# Mutating an antibody Fv against a Bacteroidota thioredoxin domain-containing protein

Target, a thioredoxin domain-containing protein from Bacteroidota: MEEWMINILQVRYKRNSVRRFHYLIILCLIFTGCESPKSNITNSDLHQAWQASLRDGKPIFIDFYTDWCRPCKVMDREVYSQQEIGDYLSNYYHAVKFNPEETKGVEAFGETFELDDGLGVNTFIYFATQSQFRGYPTAVILSSEGELLWFHTGYLTKGELLLALKSHN

Starting antibody Fv, heavy and light variable domains: VH: EVQLVESGAEVKKPGSSVKVSCKASGGLSNIPRISWVRQAPGQGLEWMGGINPKRGTANYAQKFQGRVTITADRSTSTVYMELSGLRSEDTAVYYCARDAPPSKDDLSDLWGRGTLVTVSS VL: QSVLTQPPSASGTPGQRVTISCSGSSSKLSFNLWYWYQQLPGTAPKLLIYRNDFRPSGVPDRFSGSKSGTSASLAISGLRSEDEADYYCATYDLVRRIWVFGGGTKLTVL

Modelled complex:
């Protein structure tokens, strides 16, 4: 690096100390999953996952969650954020995050599923679990045809989730 | 305390229609769905149809499709069931009911006392 | 439309456990929700079990529900004379949003 370029960089560094604090804050916000590491399940679009599953035969993995579900948030931070989980899901599944309390309607598996005002949830969660739904989080694996291959109610460790994923693809 | 208050008993001739009312004393805003269920003397329960009073959307059992109309009037907090082309087989007690409770905190069901409709010539 | 089959009658003696079955033939019943109602003579039905196996407040825990595939069962343990009533299963079709009742079971307590 030439001497004049070094001097220019040093001068900008000193003069922009307030802006560098801004850059550090912005950079921390850009790189941070520190407060709430993001799940590697990026999309709640069940219809698109179903269509993709019909094309390639890969099963569909669904994470049923709500915004008030604290164990769901812990699992997002500790399990779904891990690269090994994300890599396995992206290679062998079409993964979906699904909030049944906020999903008014969706078409999948040849049916239309709507939010039922009496149940307080989109009825897809009962279809997906063969009416075994009892609480959150709930994870399911469905075939391209909507057959229930596996489900689990409650928190799953990384090891438990990986075992299930490897057993049903 | 919410109650479903049905209209009084009716005697009808074959071929006529009947319209039974069901008033929700606490209003319809907290009732996601009202169903109509009938019971002929000595017989079982038979679901006829239901309505979401907020949306005004109704659906019906196949057996009654074309003969039954269920409506809601939110201004009077009343749901109506109208059955046309009455036959003697339509003699029954007609219940309105809030569909089974949606949550743990609302664990009791809610039924009207029933309206006897007698079809005789 | 789906038909739900219940035995027309059942019986037991006080203290016994009685099970009432309810079954249908449609594969779509596998994800329906199941409900049980008790009806005493001259009264409106009363909910005993909702969403397969939940009990409303005020229903004793000697009443229990279960689901298996396209079938459901109501169990009454510690049978009492006041349990003599008609019992109806019902399903709720989650897609079409329709209800179907079984034909009912008359329970006699000997």
């Amino acid at each position: 690096m030439e001497e004049w370029m070094i001097n220019i960089l040093q001068v900008r560094y000193k003069r922009n100390s307030v802006r560098r604090f801004h850059y550090l804050i912005i950079l921390c916000l850009i790189f941070t999953g520190c407060e709430s590491p993001k799940s590697n399940i990026t999309n709640s679009d069940l219809h698109q996952a179903w269509q993709a599953s019909l094309r390639d035969g890969k099963p569909i993995f669904i994470d049923f969650y709500t915004d008030w579900c604290r164990p769901c948030k812990v699992m997002d931070r500790e399990v779904y954020s891990q690269q090994e989980i994300g890599d396995y899901l992206s290679n062998y599944y079409h993964a979906v995050k699904f909030n049944p309390e906020e999903t008014k309607g969706v078409e999948a598996f040849g049916e239309t599923f709507e939010l039922d005002d009496g149940l307080g949830v989109n009825t897809f969660i009962y279809f997906a679990t063969q009416s075994q739904f009892r609480g959150y989080p709930t994870a399911v694996i469905l075939s391209s045809e909507g057959e229930l291959l596996w489900f689990h109610t409650g928190y799953l460790t990384k090891g438990e989730l990986l075992l299930a994923l490897k057993s049903h693809n | 305390e919410v109650q479903l208050v049905e209209s009084g008993a009716e005697v009808k001739k074959p071929g006529s229609s009947v319209k039974v009312s069901c008033k929700a004393s606490g209003g319809l805003s907290n009732i996601p769905r009202i169903s109509w269920v009938r019971q002929a003397p000595g017989q079982g329960l038979e679901w006829m149809g239901g309505i979401n009073p907020k949306r005004g959307t109704a659906n019906y059992a196949q057996k009654f499709q074309g003969r039954v109309t269920i409506t809601a009037d939110r201004s009077t907090s009343t749901v109506y069931m109208e059955l046309s082309g009455l036959r003697s087989e339509d003699t029954a007690v007609y219940y309105c009911a809030r569909d089974a409770p949606p949550s743990k905190d609302d664990l009791s069901d809610l039924w009207g006392r029933g309206t006897l409709v007698t079809v005789s010539s | 439309q789906s038909v739900l089959t219940q035995p027309p009658s059942a019986s037991g003696t006080p203290g016994q456990r009685v099970t009432i079955s309810c079954s249908g033939s449609s594969s779509k019943l596998s994800f329906n929700l199941w409900y049980w109602y008790q009806q005493l003579p001259g009264t409106a039905p009363k909910l005993l079990i909702y969403r397969n196996d939940f009990r409303p407040s005020g229903v004793p825990d000697r009443f229990s529900g279960s689901k298996s595939g396209t079938s459901a069962s109501l169990a009454i343990s510690g049978l009492r004379s006041e349990d003599e009533a008609d019992y109806y299963c019902a399903t709720y079709d989650l897609v079409r949003r329709i209800w179907v009742f079984g034909g009912g079971t008359k329970l006699t307590v000997l």

## The site

The Fv covers an acidic target strand from E111 to D116, the adjoining D117–L119 loop, a helix bearing T123, Y126 and F127, and a loop carrying Q130, S131 and R134. The heavy chain meets D117 and G118, and the light chain covers the rest.

Binder residues are labelled heavy or light and numbered sequentially along each chain, not by an antibody scheme. Residues without a chain label belong to the target. All structures and effects come from comparing computed models, and none is measured. Each round mutates the baseline, the best design so far.

## The S131 and D117 loops

Round 1 makes light S30G and light N32F. The serine grazes Q130 and S131, and the asparagine hydrogen-bonds to S131 through the backbone. The variant is predicted to bind far less tightly than the baseline. The backbone bond survives, but the glycine makes no stable contact and light V95 leaves F113. A bulky ring or added flexibility may disturb CDR-L1, though the contacts do little to explain so large a drop.

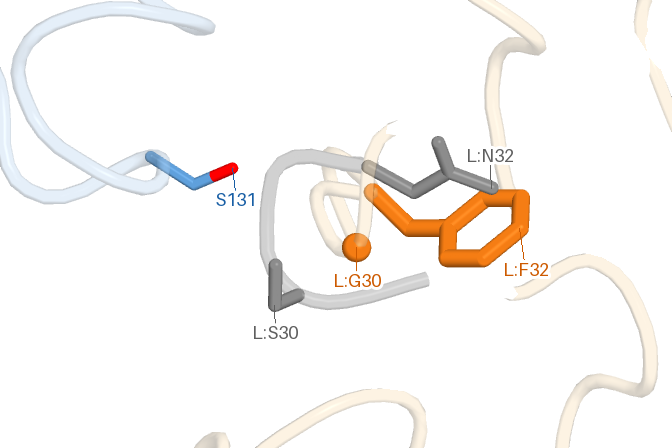
Light N32F and S30G near S131, with old side chains in gray, new ones in orange and target residues in blue. Dashes in these pictures mark polar contacts in a single prediction; a bond that most other predictions lack is treated as absent in the text.

Round 2 combines heavy N52R with light L33Y. The asparagine hydrogen-bonds to D117, and the leucine lies against L119 and Y126. With these in place, modelled binding is far worse. No reliable pose emerges, so there are no new contacts to read. Both replacements are larger, and crowding is one possible cause.

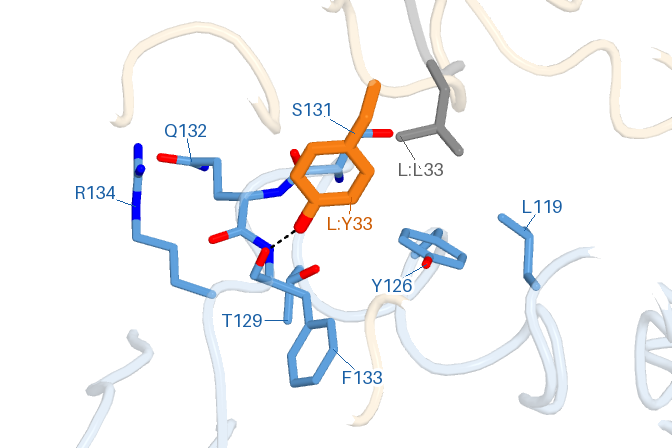
Light L33Y with L119, Y126, S131 and neighbouring target residues.

Round 3 makes heavy R55K and light V95I. The arginine forms a salt bridge with D117, and the valine rests on F113. Next to the baseline, this variant is predicted to bind better, and both mutations are carried forward. Lysine keeps the bridge and isoleucine keeps the F113 contact. Light K67 now packs against S131, while light R97 loses its bridge to D116. The extra carbon of isoleucine may cover F113 more fully, but neither mutation is tested separately.

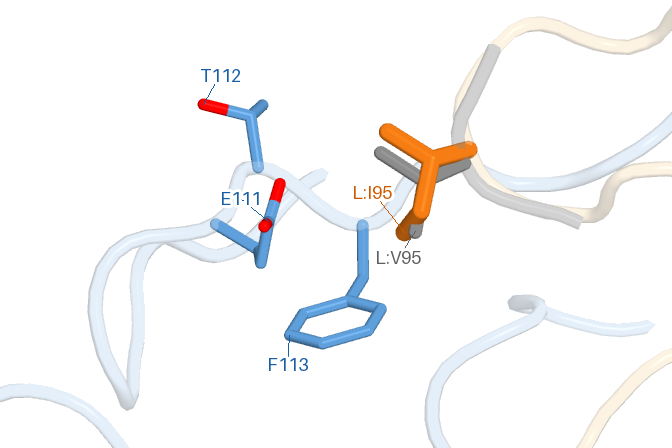
Light V95I beside E111, T112 and F113.

Round 4 introduces light N52G and light Y92V. The asparagine hydrogen-bonds to S131, including its backbone, while the tyrosine bonds to D116 and lies against D116 and L119. The variant is expected to bind far less tightly. Neither smaller residue holds a target contact, and heavy N52 and heavy K55 both release D117. Contacts gained elsewhere, such as light R51 with Y126, apparently cannot replace these polar anchors.

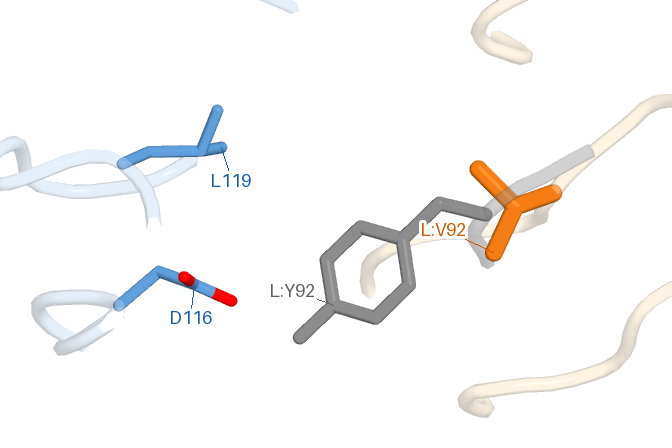
Light Y92V with D116 and L119.

## CDR-L1 and the target helix

Round 5 makes light F31Y and light L33Q. The phenylalanine sits against F127 and Q130, and the leucine against L119 and Y126. With this pair, predicted binding is far worse. Tyrosine preserves the ring's contacts, but glutamine only brushes Y126 and S131, and hydrogen bonds to D117, Q130 and S131 disappear elsewhere. A polar amide on a hydrophobic patch is the likelier cause.

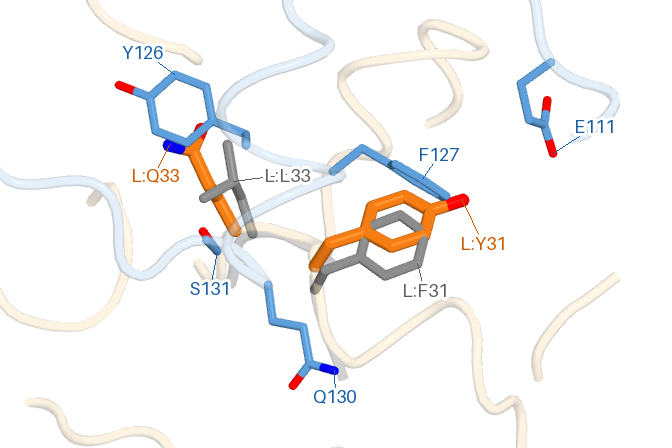
Light F31Y and L33Q near Y126, F127, Q130 and S131, with the old binder laid onto the new pose.

Round 6 pairs light S30F with light L33R. In this baseline the serine hydrogen-bonds to Q130, and the leucine still covers L119 and Y126. Compared with the baseline, the variant is predicted to bind far worse. The complex cannot be placed with confidence. Burying a charge against L119 and Y126 would probably be costly, although the new phenylalanine may also contribute.

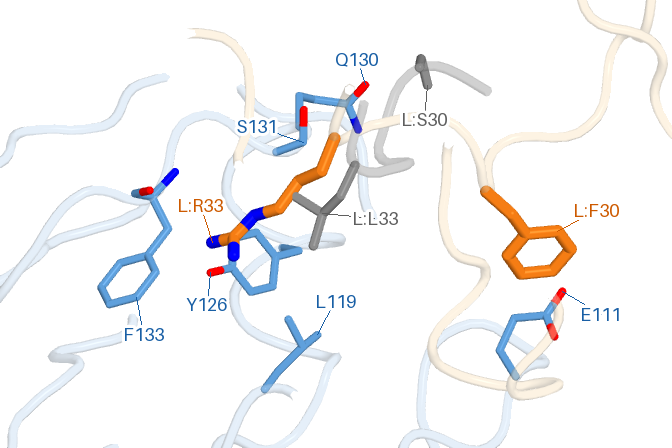
Light L33R and S30F near L119, Y126, Q130 and S131, with the variant laid onto the earlier design's pose.

## The heavy-chain edge and nearby light-chain loops

Round 7 makes heavy K55N and heavy K104W. The first lysine bridges to D117, and the second has no persistent contact. The variant is expected to bind about as tightly as the baseline, which is retained. Asparagine gives up the bridge, and tryptophan only skims W68 and E101. Heavy N52 now packs against D117 as heavy P32 leaves it. The bridge may be dispensable, or small gains may offset its loss.

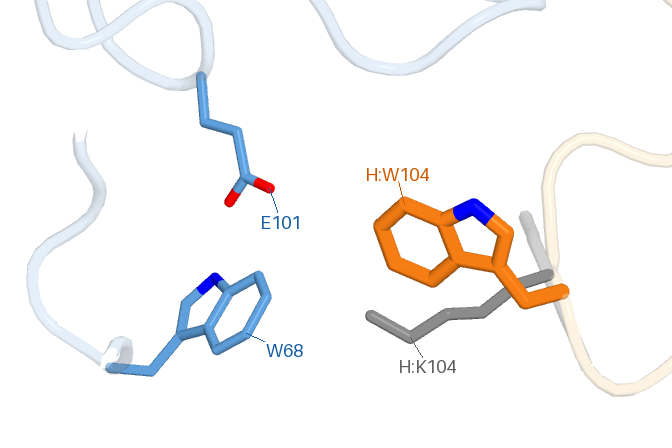
Heavy K104W near W68 and E101.

Round 8 introduces light S30K and light F31L, replacing the serine bonded to Q130 and the ring against F127 and Q130. With these mutations, modelled binding is worse. Lysine barely reaches Q130 and S131. Leucine gains a backbone hydrogen bond to S131 but lacks the ring's packing, and light N32 and light N52 each lose a bond to S131. An aromatic residue at light 31 may help hold this loop in position.

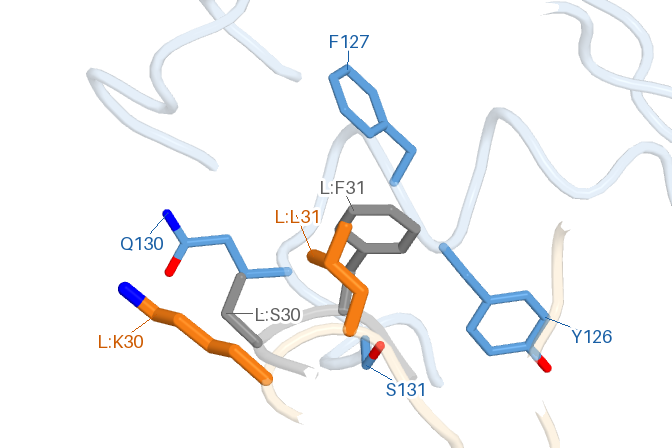
Light F31L and S30K with Y126, F127, Q130 and S131.

Round 9 makes light L33M and light Y35F. The leucine contacts L119 and Y126, and the tyrosine only grazes L119. Next to the baseline, the variant is predicted to bind worse. Methionine retains both contacts, phenylalanine has no steady one, and hydrogen bonds from light S30, N52 and K67 to the Q130–S131 loop are lost. The more flexible methionine or the missing hydroxyl may shift the neighbouring loops.

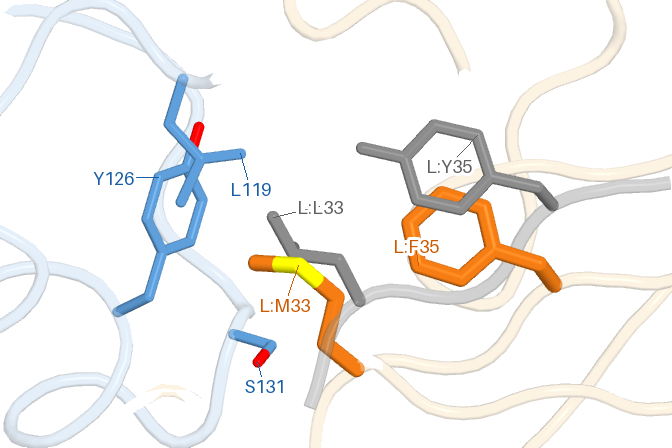
Light L33M and Y35F with L119, Y126 and S131.

## CDR-L3 and its neighbours across the strand and helix

Round 10 combines heavy P102T with light R97H. The proline lies against G118, and the arginine forms a salt bridge with E114. The variant is expected to bind less tightly than the baseline. Threonine keeps the G118 contact, but histidine only brushes D116. Heavy K55 also loses its bridge to D117, and light Y92 stops packing on D116. The hold on this acidic stretch seems to loosen overall, and either mutation could be responsible.

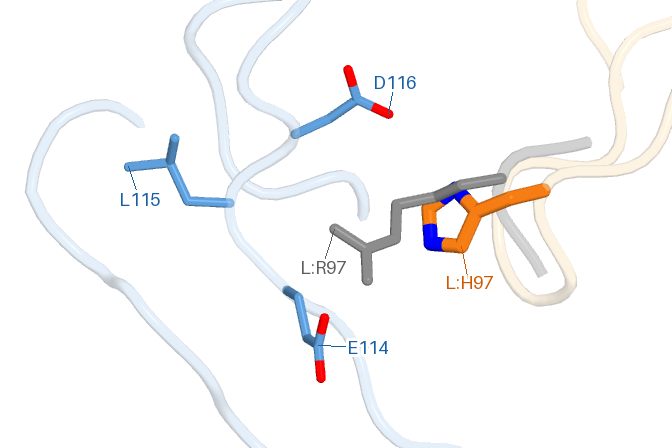
Light R97H beside E114, L115 and D116.

Round 11 makes light F31Y and light L94I. The phenylalanine contacts F127 and Q130, while the leucine rests on T123 and Y126 and forms a backbone hydrogen bond with T123. With both in place, predicted binding is better, and the variant becomes the baseline. These contacts all persist and isoleucine also reaches F127, although light S30 loses its bond to Q130. Broader coverage of the helix plausibly helps. Since tyrosine is accommodated here, glutamine looks more clearly like the problem in round 5.

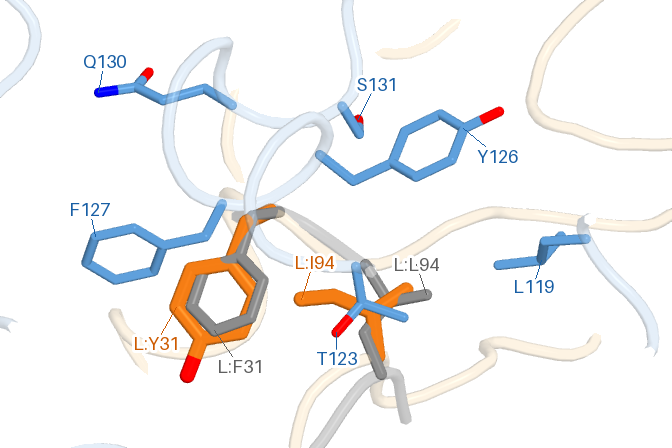
Light L94I and F31Y with T123, Y126, F127, Q130 and nearby target residues.

Round 12 introduces light L33W and light F54G. The leucine sits on L119 and Y126, and the phenylalanine lies against R134. Compared with the baseline, the variant is predicted to bind far worse. Tryptophan keeps the leucine's contacts and extends to S131, while light N32 and light N52 lose their hydrogen bonds there. The large ring may displace those partners, and glycine also removes the packing against R134.

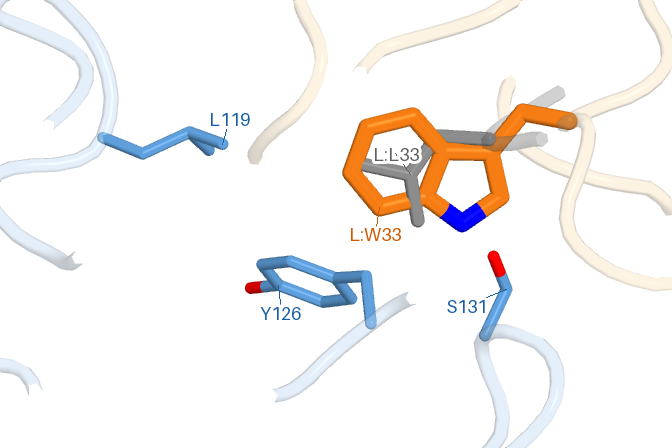
Light L33W with L119, Y126 and S131.

Round 13 makes light D53P and light I94P. The aspartate forms a salt bridge with R134, and the isoleucine spans T123, Y126 and F127, with a backbone bond to T123. The variant is expected to bind less tightly. Light P53 barely meets R134, and light P94 touches only T123, without the bond. Proline has neither a charge nor a backbone NH, which could explain both losses. A new bridge from light R96 to E111 does not appear to compensate.

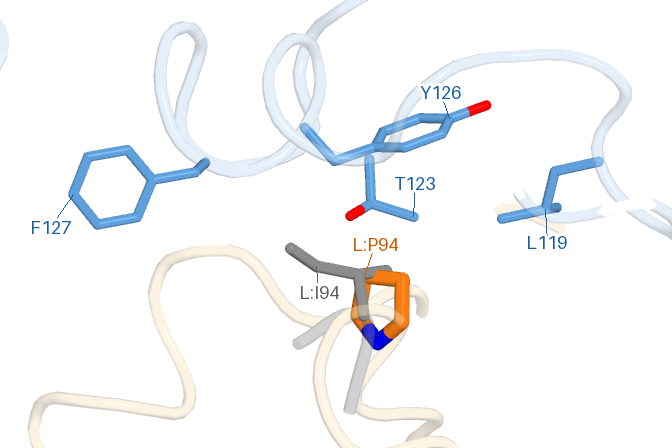
Light I94P with L119, T123, Y126 and F127.

Round 14 pairs heavy N52R with light I94Q, replacing the asparagine bonded to D117 and the isoleucine on the helix. With this pair, modelled binding is far worse. Arginine bridges to E114 instead, and heavy K55 releases D117. Glutamine contacts L119, T123 and Y126 but loses F127 and the backbone bond. Both variants carrying heavy N52R fare badly, suggesting that arginine is too long here, though it is never tested alone.

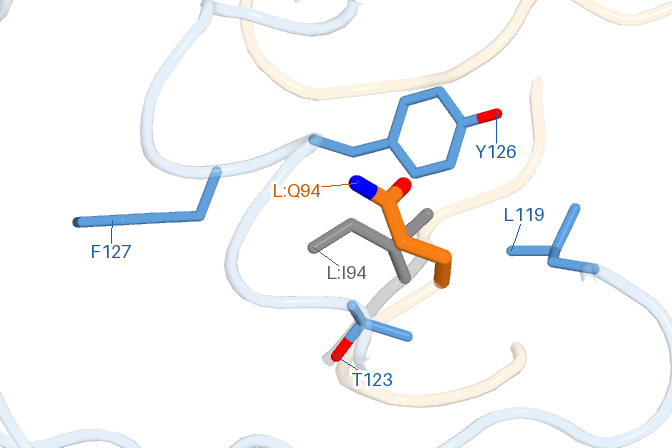
Light I94Q with L119, T123, Y126 and F127.

Round 15 makes light D53K and light I95F. The aspartate pairs with R134, and the isoleucine lies against E111 and F113. Next to the baseline, the variant is predicted to bind far worse. Lysine puts a positive charge close to R134, probably turning attraction into repulsion. Phenylalanine contacts F113 and F127, but its bulk may shift CDR-L3, since light I94 loses its backbone bond to T123.

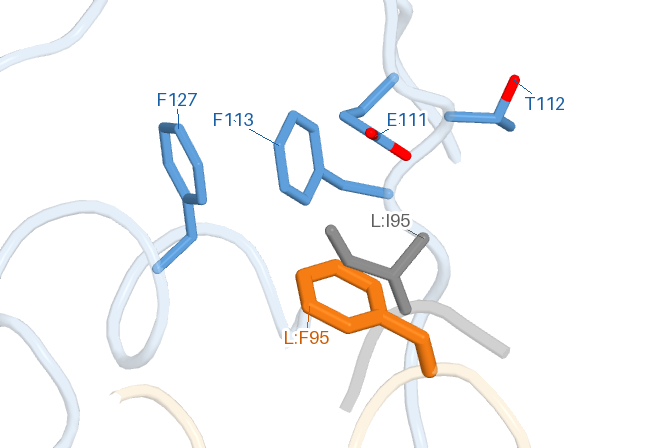
Light I95F with E111, T112, F113 and F127.

## Around Q130 and E114

Round 16 introduces light S30R and light Y31V. The serine only grazes Q130 and S131, while the tyrosine rests on F127 and Q130. The variant is expected to bind far less tightly than the baseline. Arginine finds no firm partner, and valine makes only marginal contact. Light N52 and light K67 lose hydrogen bonds to S131, and light I94 loses its bond to T123. As in round 8, removing the ring at light 31 seems to unsettle the surrounding interface.

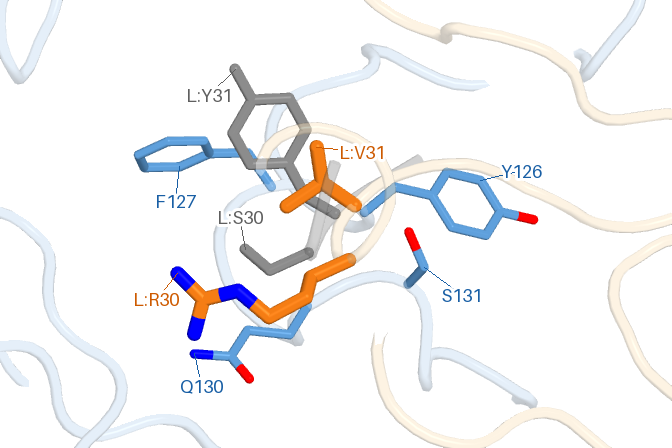
Light Y31V and S30R with Y126, F127, Q130 and S131.

Round 17 makes light S30K and light R97L. The serine lightly touches Q130 and S131, and the arginine packs against E114 and bridges to it. With these in place, predicted binding is better, and both are kept. Lysine forms a salt bridge with E147, while leucine only skims E114, D116 and T123. The new bridge may supply the gain, but the same lysine makes no such bridge in round 8, so its value probably depends on context, perhaps on the ring at light 31. Losing the E114 bridge appears tolerable, so that loss alone is unlikely to explain round 10.

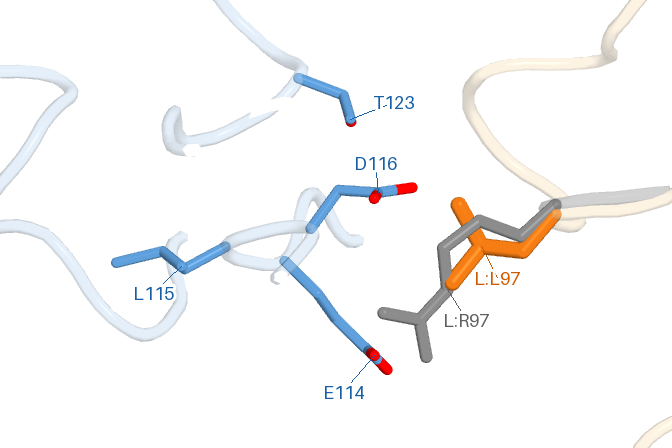
Light R97L with E114, L115, D116 and T123.

## The complete interface

The round 17 variant is the best design overall. It carries heavy R55K and light S30K, F31Y, L94I, V95I and R97L, has a confidently modelled interface, and is predicted to bind far better than the starting Fv.

Final sequence: VH: EVQLVESGAEVKKPGSSVKVSCKASGGLSNIPRISWVRQAPGQGLEWMGGINPKKGTANYAQKFQGRVTITADRSTSTVYMELSGLRSEDTAVYYCARDAPPSKDDLSDLWGRGTLVTVSS VL: QSVLTQPPSASGTPGQRVTISCSGSSSKLKYNLWYWYQQLPGTAPKLLIYRNDFRPSGVPDRFSGSKSGTSASLAISGLRSEDEADYYCATYDIIRLIWVFGGGTKLTVL

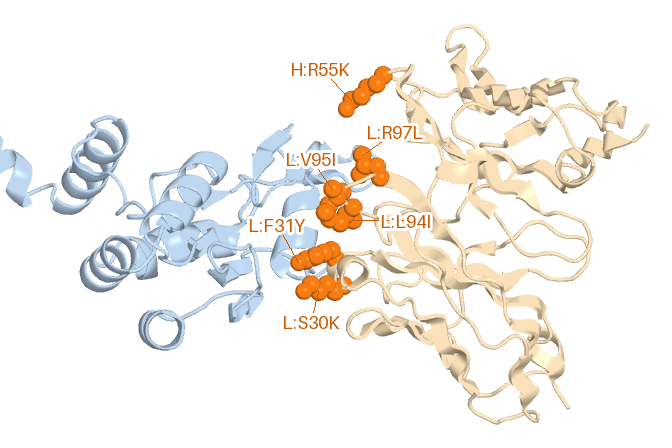
The whole final complex, with the target in pale blue, the binder in pale orange and side chains that differ from the start as orange spheres.

## What the target wants

Because every round changes residues in pairs, individual preferences are inferences. The predictions favor closely fitted hydrophobic side chains over L119, the helix and F113: leucine at light 33, an aromatic ring at light 31, and isoleucine at light 94 and 95, with the backbone bond from light 94 to T123 intact.

Around this core, they favor retaining the polar partners. Light N32, N52 and K67 engage the Q130–S131 loop, light Y92 bonds to D116, and heavy N52 bonds to D117. R134 suits an acid at light 53 and a ring at light 54. Lysine at light 30 can reach E147 in a suitable setting, while the salt bridges from heavy 55 and light 97 look less essential.

The predictions argue against larger, polar or charged residues at light 33, where even methionine appears only in a poorer variant. They also disfavor losing the ring at light 31, placing proline or glutamine at light 94, trimming light N52 and Y92, lengthening heavy 52 to arginine, and putting a positive charge opposite R134.